# Minibinder variants against a pyridoxamine 5'-phosphate oxidase domain protein

The target is a pyridoxamine 5'-phosphate oxidase N-terminal domain-containing protein from Actinomycetes.

Target sequence: MPRRDRHRDDEYFALTTFRRDGTPVSTPIWLAPAGGRLYGYTPGRSWKVRRIARDPRVEFAESTFRGVPTGAWRRGEARVLSGAELRVAKRAMTAKYGNRFRWFTIVTLLGRPRRRGGRAVGLELTVNPEERSRET

Starting binder: GPSPLEQRAEALDDYFALVREMERRGGDPEAHPDLAEAIEDAADSARMEAGMMRPKYDSHPKNLAMLRIILNLV

The predicted pose of the binder on its target:
Amino acid sequence: MPRRDRHRDDEYFALTTFRRDGTPVSTPIWLAPAGGRLYGYTPGRSWKVRRIARDPRVEFAESTFRGVPTGAWRRGEARVLSGAELRVAKRAMTAKYGNRFRWFTIVTLLGRPRRRGGRAVGLELTVNPEERSRET
Amino acid sequence: GPSPLEQRAEALDDYFALVREMERRGGDPEAHPDLAEAIEDAADSARMEAGMMRPKYDSHPKNLAMLRIILNLV
């Protein structure tokens, strides 16, 4: 049954983070819901994590496999999770993606040199739908 | 839409095109920080796409070959 919503109409997202000069950068990502928030799991030394550490503002939208948006962009903030907080992200990802999440961690983390500190971190996204009065 | 193999191949082609452009510019990432960041984003995108691949397609020989290439790039 290959219905789009079998692994949900929200299987893939495009996540936009911002460079120091404000240039937006969009990348594909898996996001899983828990407790009214969205959680991601990504290598800790990736540029998206570095950008979030400087500037927590993000935008995200449901997307195709390659990160082409298929729904409306939502604005919010991202927080980097590690240590005990990483467990919440892992649980949410396992609940949504199952064994695909295990394969995902192998592929996305296994090919990184250890000395680069490629340990995974979580991302916690919250939505800010009403505070942007200048947002049109 | 495009097959999973075509999508992965396109992500790797983007990565290699950016690496070739950096080499054309002298190869120093500190001299071209925006291009260096774009190269890392393309590599991460290729790994994300490979990791998000649906398991029932993993046994295809081309998928395994592409995965080996991606894992050895970094």
């Amino acid at each position: 049954m290959p219905r789009r919503d079998r692994h949900r109409d929200d299987e893939y997202f495009a996540l936009t983070t911002f460079r120091r000069d404000g240039t937006p950068v969009s990348t594909p990502i898996w996001l899983a819901p828990a407790g009214g928030r969205l959680y991601g799991y990504t290598p800790g030394r990736s540029w998206k994590v570095r950008r979030i550490a400087r500037d927590p503002r993000v935008e995200f939208a449901e997307s195709t496999f390659r990160g082409v948006p298929t729904g409306a962009w939502r604005r919010g903030e991202a927080r980097v999770l590690s240590g005990a907080e990483l467990r919440v992200a892992k649980r949410a990802m396992t609940a949504k993606y199952g064994n695909r999440f295990r394969w995902f961690t192998i592929v996305t983390l296994l090919g990184r040199p250890r000395r680069r500190g490629g340990r995974a971190v979580g991302l916690e996204l919250t939505v800010n739908p009403e505070e942007r009065s200048r947002e049109t | 839409g495009p097959s999973p193999l075509e999508q992965r191949a396109e992500a790797l082609d983007d990565y290699f095109a950016l690496v070739r452009e950096m080499e054309r510019r002298g190869g120093d990432p500190e001299a071209h920080p925006d291009l260096a960041e774009a190269i890392e984003d393309a590599a991460d995108s290729a790994r994300m796409e490979a990791g998000m691949m649906r398991p029932k397609y993993d046994s295809h020989p081309k998928n395994l070959a592409m995965l080996r290439i991606i894992l050895n790039l970094v």

All structures and binding effects here are computed predictions, not measurements.

## The binder's second helix and its surroundings

Problem: How do the binder substitutions A11D, S45Q and M52E alter recognition of the target?

Solution: Predicted recognition worsens greatly, and the starting binder remains the running best. Binder Ala11 and Ser45 only graze the target, whereas Met52 nestles against target Tyr12, Pro28, Ile29, Trp30 and Phe104. The variant has no reliable placement. Putting a charge in that hydrophobic patch is a likely cause, though the substitutions are not separated.

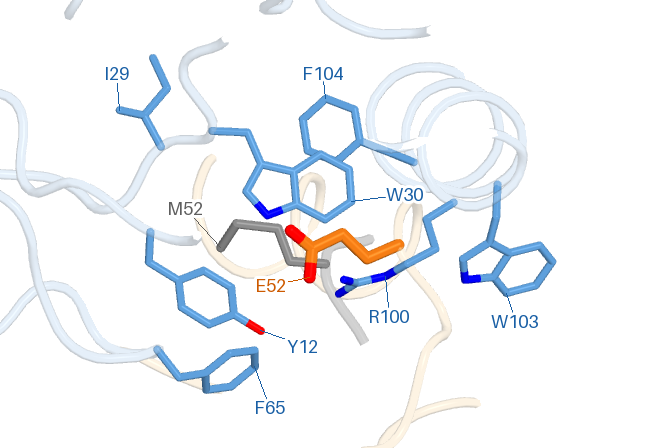
M52E, overlaid on the earlier pose, with the old side chain gray, the new one orange and target residues including Tyr12, Trp30 and Phe104 blue. Only one of the repeated predictions is pictured each time, with dashes for its possible hydrogen bonds; a bond that most other predictions lack is treated as absent in the text.

Problem: Does binding survive D44A intact?

Solution: No, predicted binding weakens sharply, so Asp44 stays. This binder residue lightly touches target Ser46 and Lys48, and with alanine no convincing complex forms. Its negative charge near the lysine may matter more than the slight contact suggests.

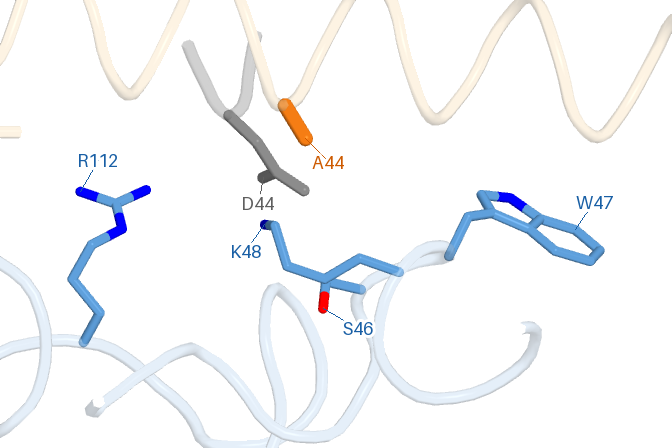
D44A beside target Ser46, Trp47 and Lys48.

Problem: Explain what M52L does to binding.

Solution: It severely impairs modelled binding and is dropped. Leucine is hydrophobic too, yet the binder no longer docks reliably. The patch around target Trp30 probably needs methionine's long, flexible, unbranched shape as well as its nonpolar character.

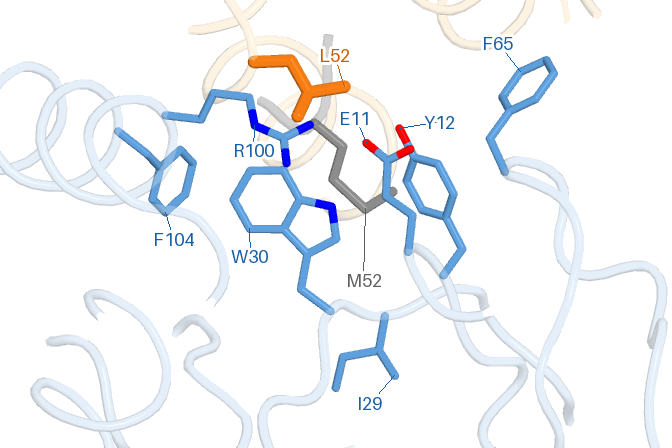
M52L among target Tyr12, Ile29, Trp30 and Phe104.

Problem: Is this binder improved by D58Y?

Solution: It appears so: predicted binding improves, and this variant becomes the running best. Neither aspartate nor tyrosine makes a lasting target contact from this binder loop position, so the contacts do not explain the gain.

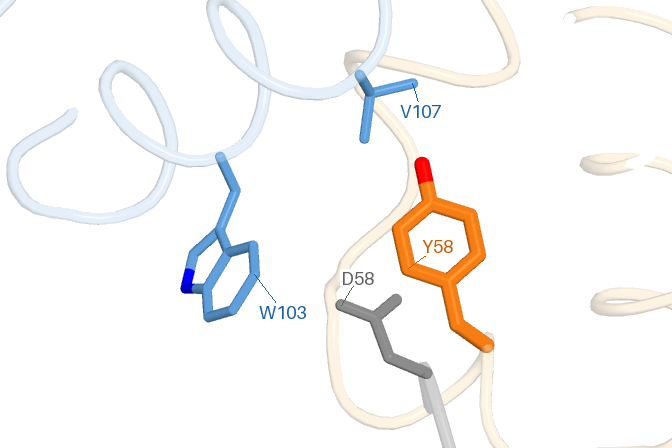
D58Y with target Trp103 and Val107.

Problem: Suppose E40V is introduced. What happens to binding?

Solution: Computed binding decreases steeply, so Glu40 is kept. From the binder's second helix, it lies against target Trp47 and hydrogen-bonds to it. With valine, the binder's position becomes uncertain. Valine's short side chain cannot accept that bond and suits helices less well, and either could contribute.

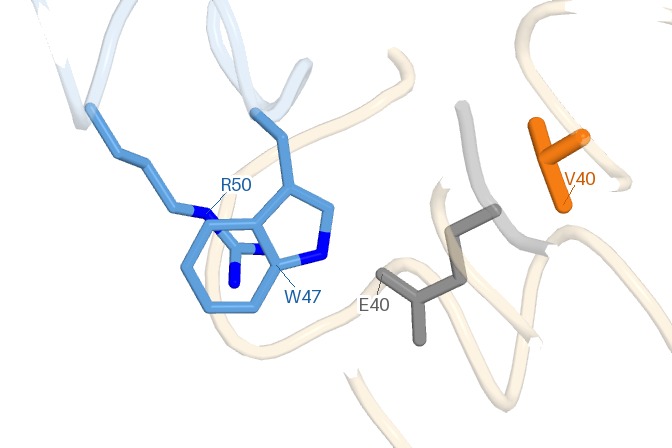
E40V, overlaid on the earlier pose, beside target Trp47 and Arg50.

Problem: Is the E49M variant's binding stronger or weaker?

Solution: Stronger, in the prediction, and E49M joins the running best. Binder Glu49 rests against target Phe65, while methionine also reaches target Pro28 and Arg66. A flexible nonpolar chain plausibly fits these rings and the arginine's hydrocarbon stem better. Binder Gln7 also gains hydrogen bonds to target Thr64 and the backbone of Phe65 and Arg66.

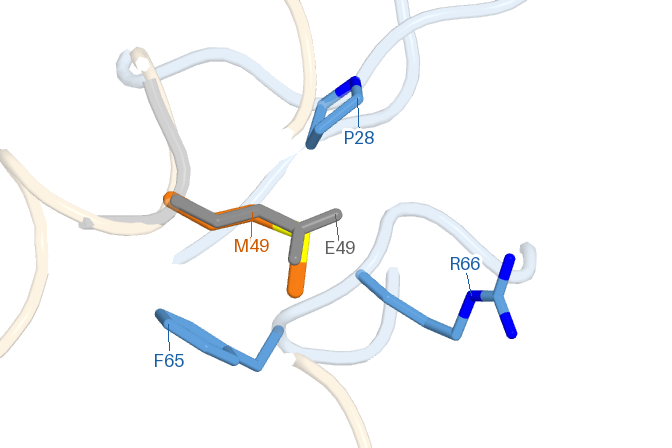
E49M with target Pro28, Phe65 and Arg66.

Problem: How do D34E, D44H and R47P alter recognition of the target?

Solution: Modelled recognition worsens drastically, and none is kept. In the running best, binder Asp34 brushes target Arg19, binder Asp44 forms a salt bridge with target Lys48, and binder Arg47 leans on target Thr108. The variant finds no dependable pose. Removing the acid at 44 and putting proline inside a helix are both plausible causes.

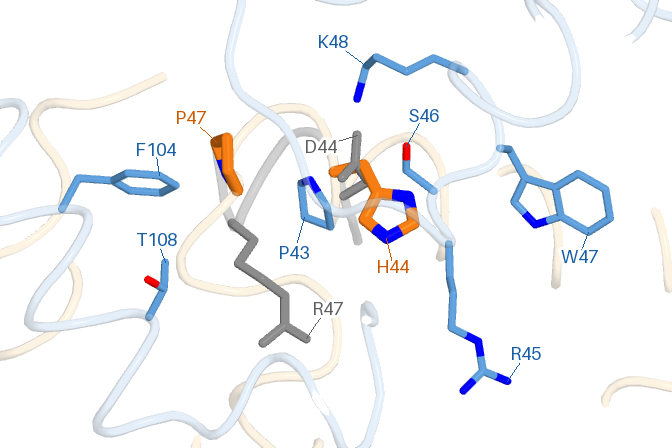
D44H and R47P near target Trp47, Lys48 and Thr108.

## Around the target's Phe65 loop

Problem: Does binding survive Q7W, G51M and M53W intact?

Solution: No, predicted binding weakens greatly, and the running best stands. Binder Trp7 still touches target Phe65 but lacks glutamine's hydrogen bonds, and binder Trp53 loses methionine's contact with that ring. Binder Met51, replacing a glycine that skimmed the surface, meets target Phe104, while the pose shifts and binder Met48 and Met52 lose it. The added bulk may crowd the interface, though no single substitution can be blamed.

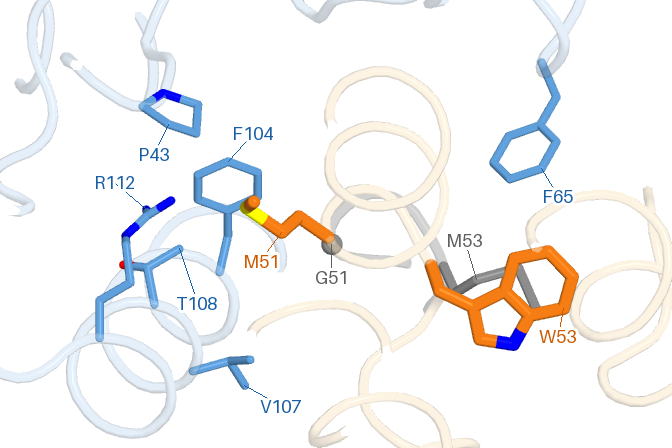
G51M and M53W with target Phe65, Phe104 and Val107.

Problem: Explain what P4F does to binding.

Solution: It strongly impairs computed binding, so Pro4 stays. This proline in the binder's first helix sits against target Phe65, whereas phenylalanine finds no steady partner. Binder Gln7 also loses its hydrogen bonds, suggesting that the compact proline helps seat this end of the helix.

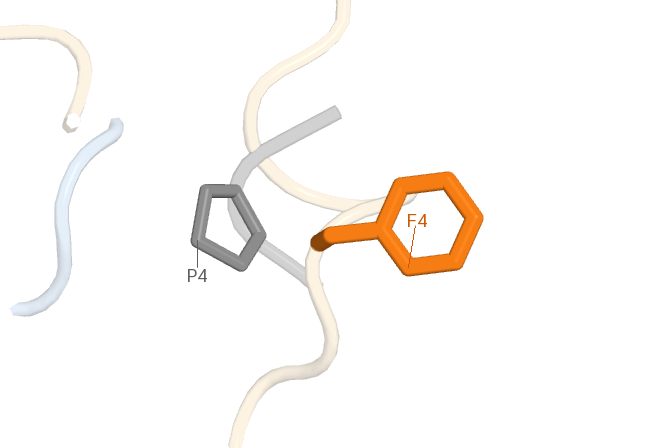
P4F, with the old binder overlaid on the new pose and no target residue near enough to draw.

## The binder's connecting loop and third helix

Problem: Is this binder improved by R8L, R54P and L71Y?

Solution: It appears so: predicted binding improves, and all three enter the running best. Binder position 8 only grazes target Phe65 either way. R54P removes a positive charge close to target Arg100, probably easing repulsion. L71Y moves the third helix's contact from target Val107 and Leu110 to Leu110, Gly111 and Arg112. Binder Ala50 and Met52 gain backbone hydrogen bonds to target Trp103 and Tyr12, respectively, although binder Gln7 loses some of its bonds. The credit belongs to the combination.

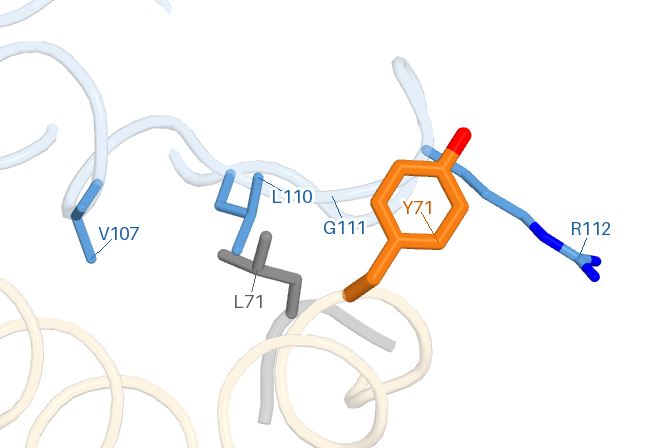
L71Y beside target Val107, Leu110, Gly111 and Arg112.

Problem: If P55R is introduced, what happens to binding?

Solution: Modelled binding stays about level, and Pro55 is retained. This binder loop proline rests on target Arg100. Arginine hardly touches it, but binder Met53 gains a backbone hydrogen bond there, which may compensate.

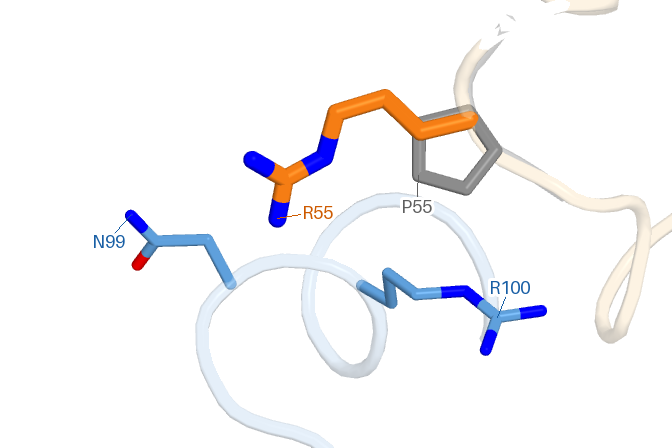
P55R near target Asn99 and Arg100.

Problem: Pick the word for the Y58F variant's binding: stronger or weaker?

Solution: Weaker, as computed, so Tyr58 stays. This binder residue now lies against target Trp103, and phenylalanine does too, but the backbone bonds to target Trp103 and Tyr12 disappear. The hydroxyl may help hold the binder loop in shape.

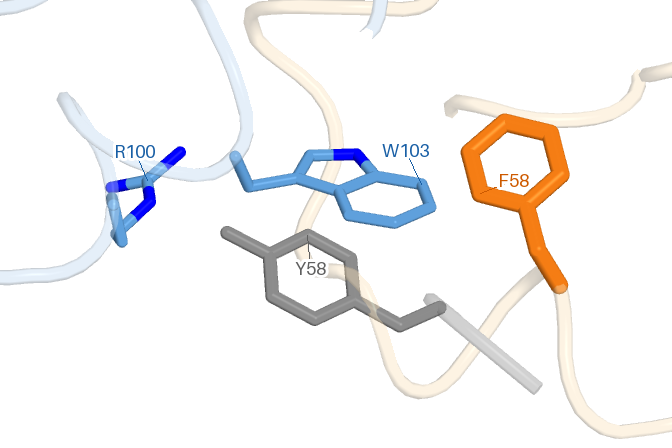
Y58F with target Arg100 and Trp103.

Problem: How does P54I alter the way the binder recognises the target?

Solution: Predicted recognition becomes much worse, and Pro54 is kept. The binder's proline skims target Tyr12, Phe65 and Arg100, while isoleucine engages target Phe104 and Val107 in a shifted pose. Binder Met48 loses target Phe104, and the backbone bonds to target Trp103 and Tyr12 go. The new hydrophobic contact seems to displace a better arrangement.

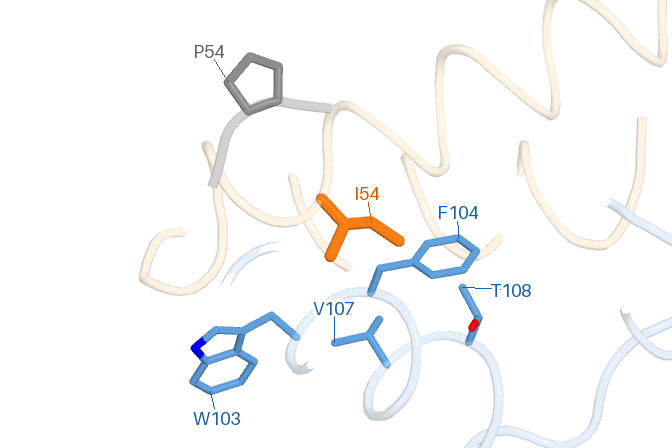
P54I, with the old binder overlaid on the new pose, near target Trp103, Phe104 and Val107.

Problem: Does binding survive I70A intact?

Solution: Yes, predicted binding is essentially intact, though the substitution is not carried forward. Neither side chain holds a target contact from the third helix. Binder Ala50 loses its bond to target Trp103, and binder Tyr71 its contact with target Arg112, so neither interaction seems essential.

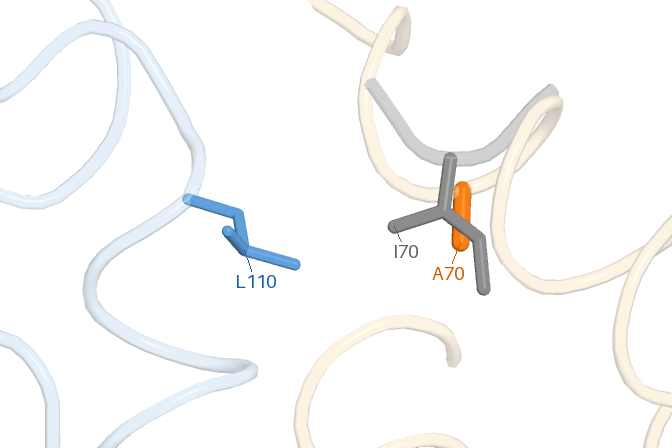
I70A with target Leu110.

Problem: Explain what D13E, Y71L and V74A do to binding.

Solution: They impair modelled binding and are dropped. Binder positions 13 and 74 have little or no target contact before or after. Binder Leu71 returns to target Val107, giving up Leu110, Gly111 and Arg112, and the backbone bonds to target Trp103 and Tyr12 vanish. Y71L is the likeliest cause, but it is not tested alone.

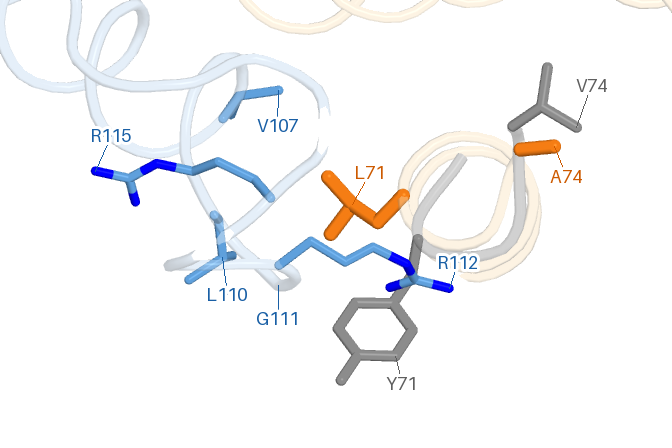
Y71L and V74A with target Val107, Leu110, Arg112 and Arg115.

Problem: Is this binder improved by Y71R?

Solution: It appears not: predicted binding hardly changes, and Tyr71 stays. Arginine still lies along target Leu110 and Gly111, though it misses target Arg112, to which binder Asn72 also loses its hydrogen bond. Reaching this loop may matter more than having an aromatic ring.

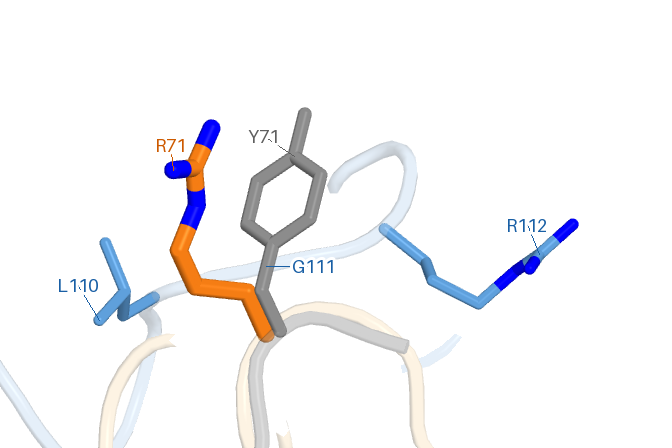
Y71R beside target Leu110, Gly111 and Arg112.

## The whole interface

The best design carries R8L, E49M, R54P, D58Y and L71Y. It is predicted to bind far better than the start, with a confidently modelled interface.

Final binder: GPSPLEQLAEALDDYFALVREMERRGGDPEAHPDLAEAIEDAADSARMMAGMMPPKYYSHPKNLAMLRIIYNLV

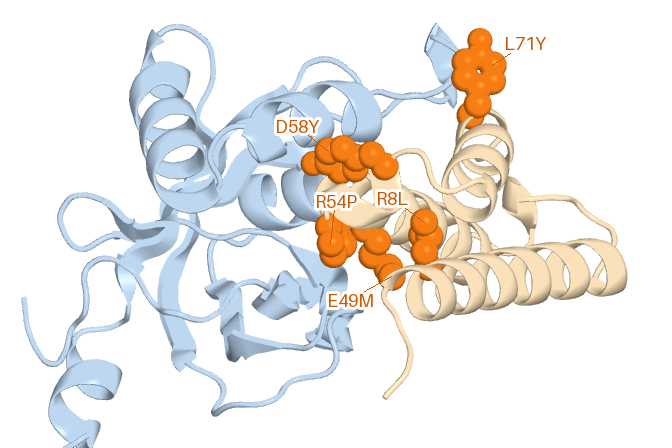
The final complex, with the target pale blue, the binder pale orange and side chains that differ from the start as orange spheres.

The predictions favor a methionine-rich centre on the binder. Met52 fills the patch around target Tyr12, Trp30 and Phe104, flanked by binder Met48 and Met49. Around it, they favor acids facing the target's basic residues: binder Glu10 and Asp14 pair with target Arg66, binder Glu37 and Asp41 with target Arg51, and binder Asp44, the only one of these varied, with target Lys48. Binder Glu40 supplies a hydrogen-bond acceptor for target Trp47.

At the binder's edges, the predictions favor proline at 4 and 54, tyrosine at 58, and a long side chain such as tyrosine or arginine at 71. They disfavor glutamate or leucine at 52 and loss of the acids at 40 and 44. On the weaker evidence of combined substitutions, they also disfavor proline at 47 and extra bulk at 7, 51 and 53.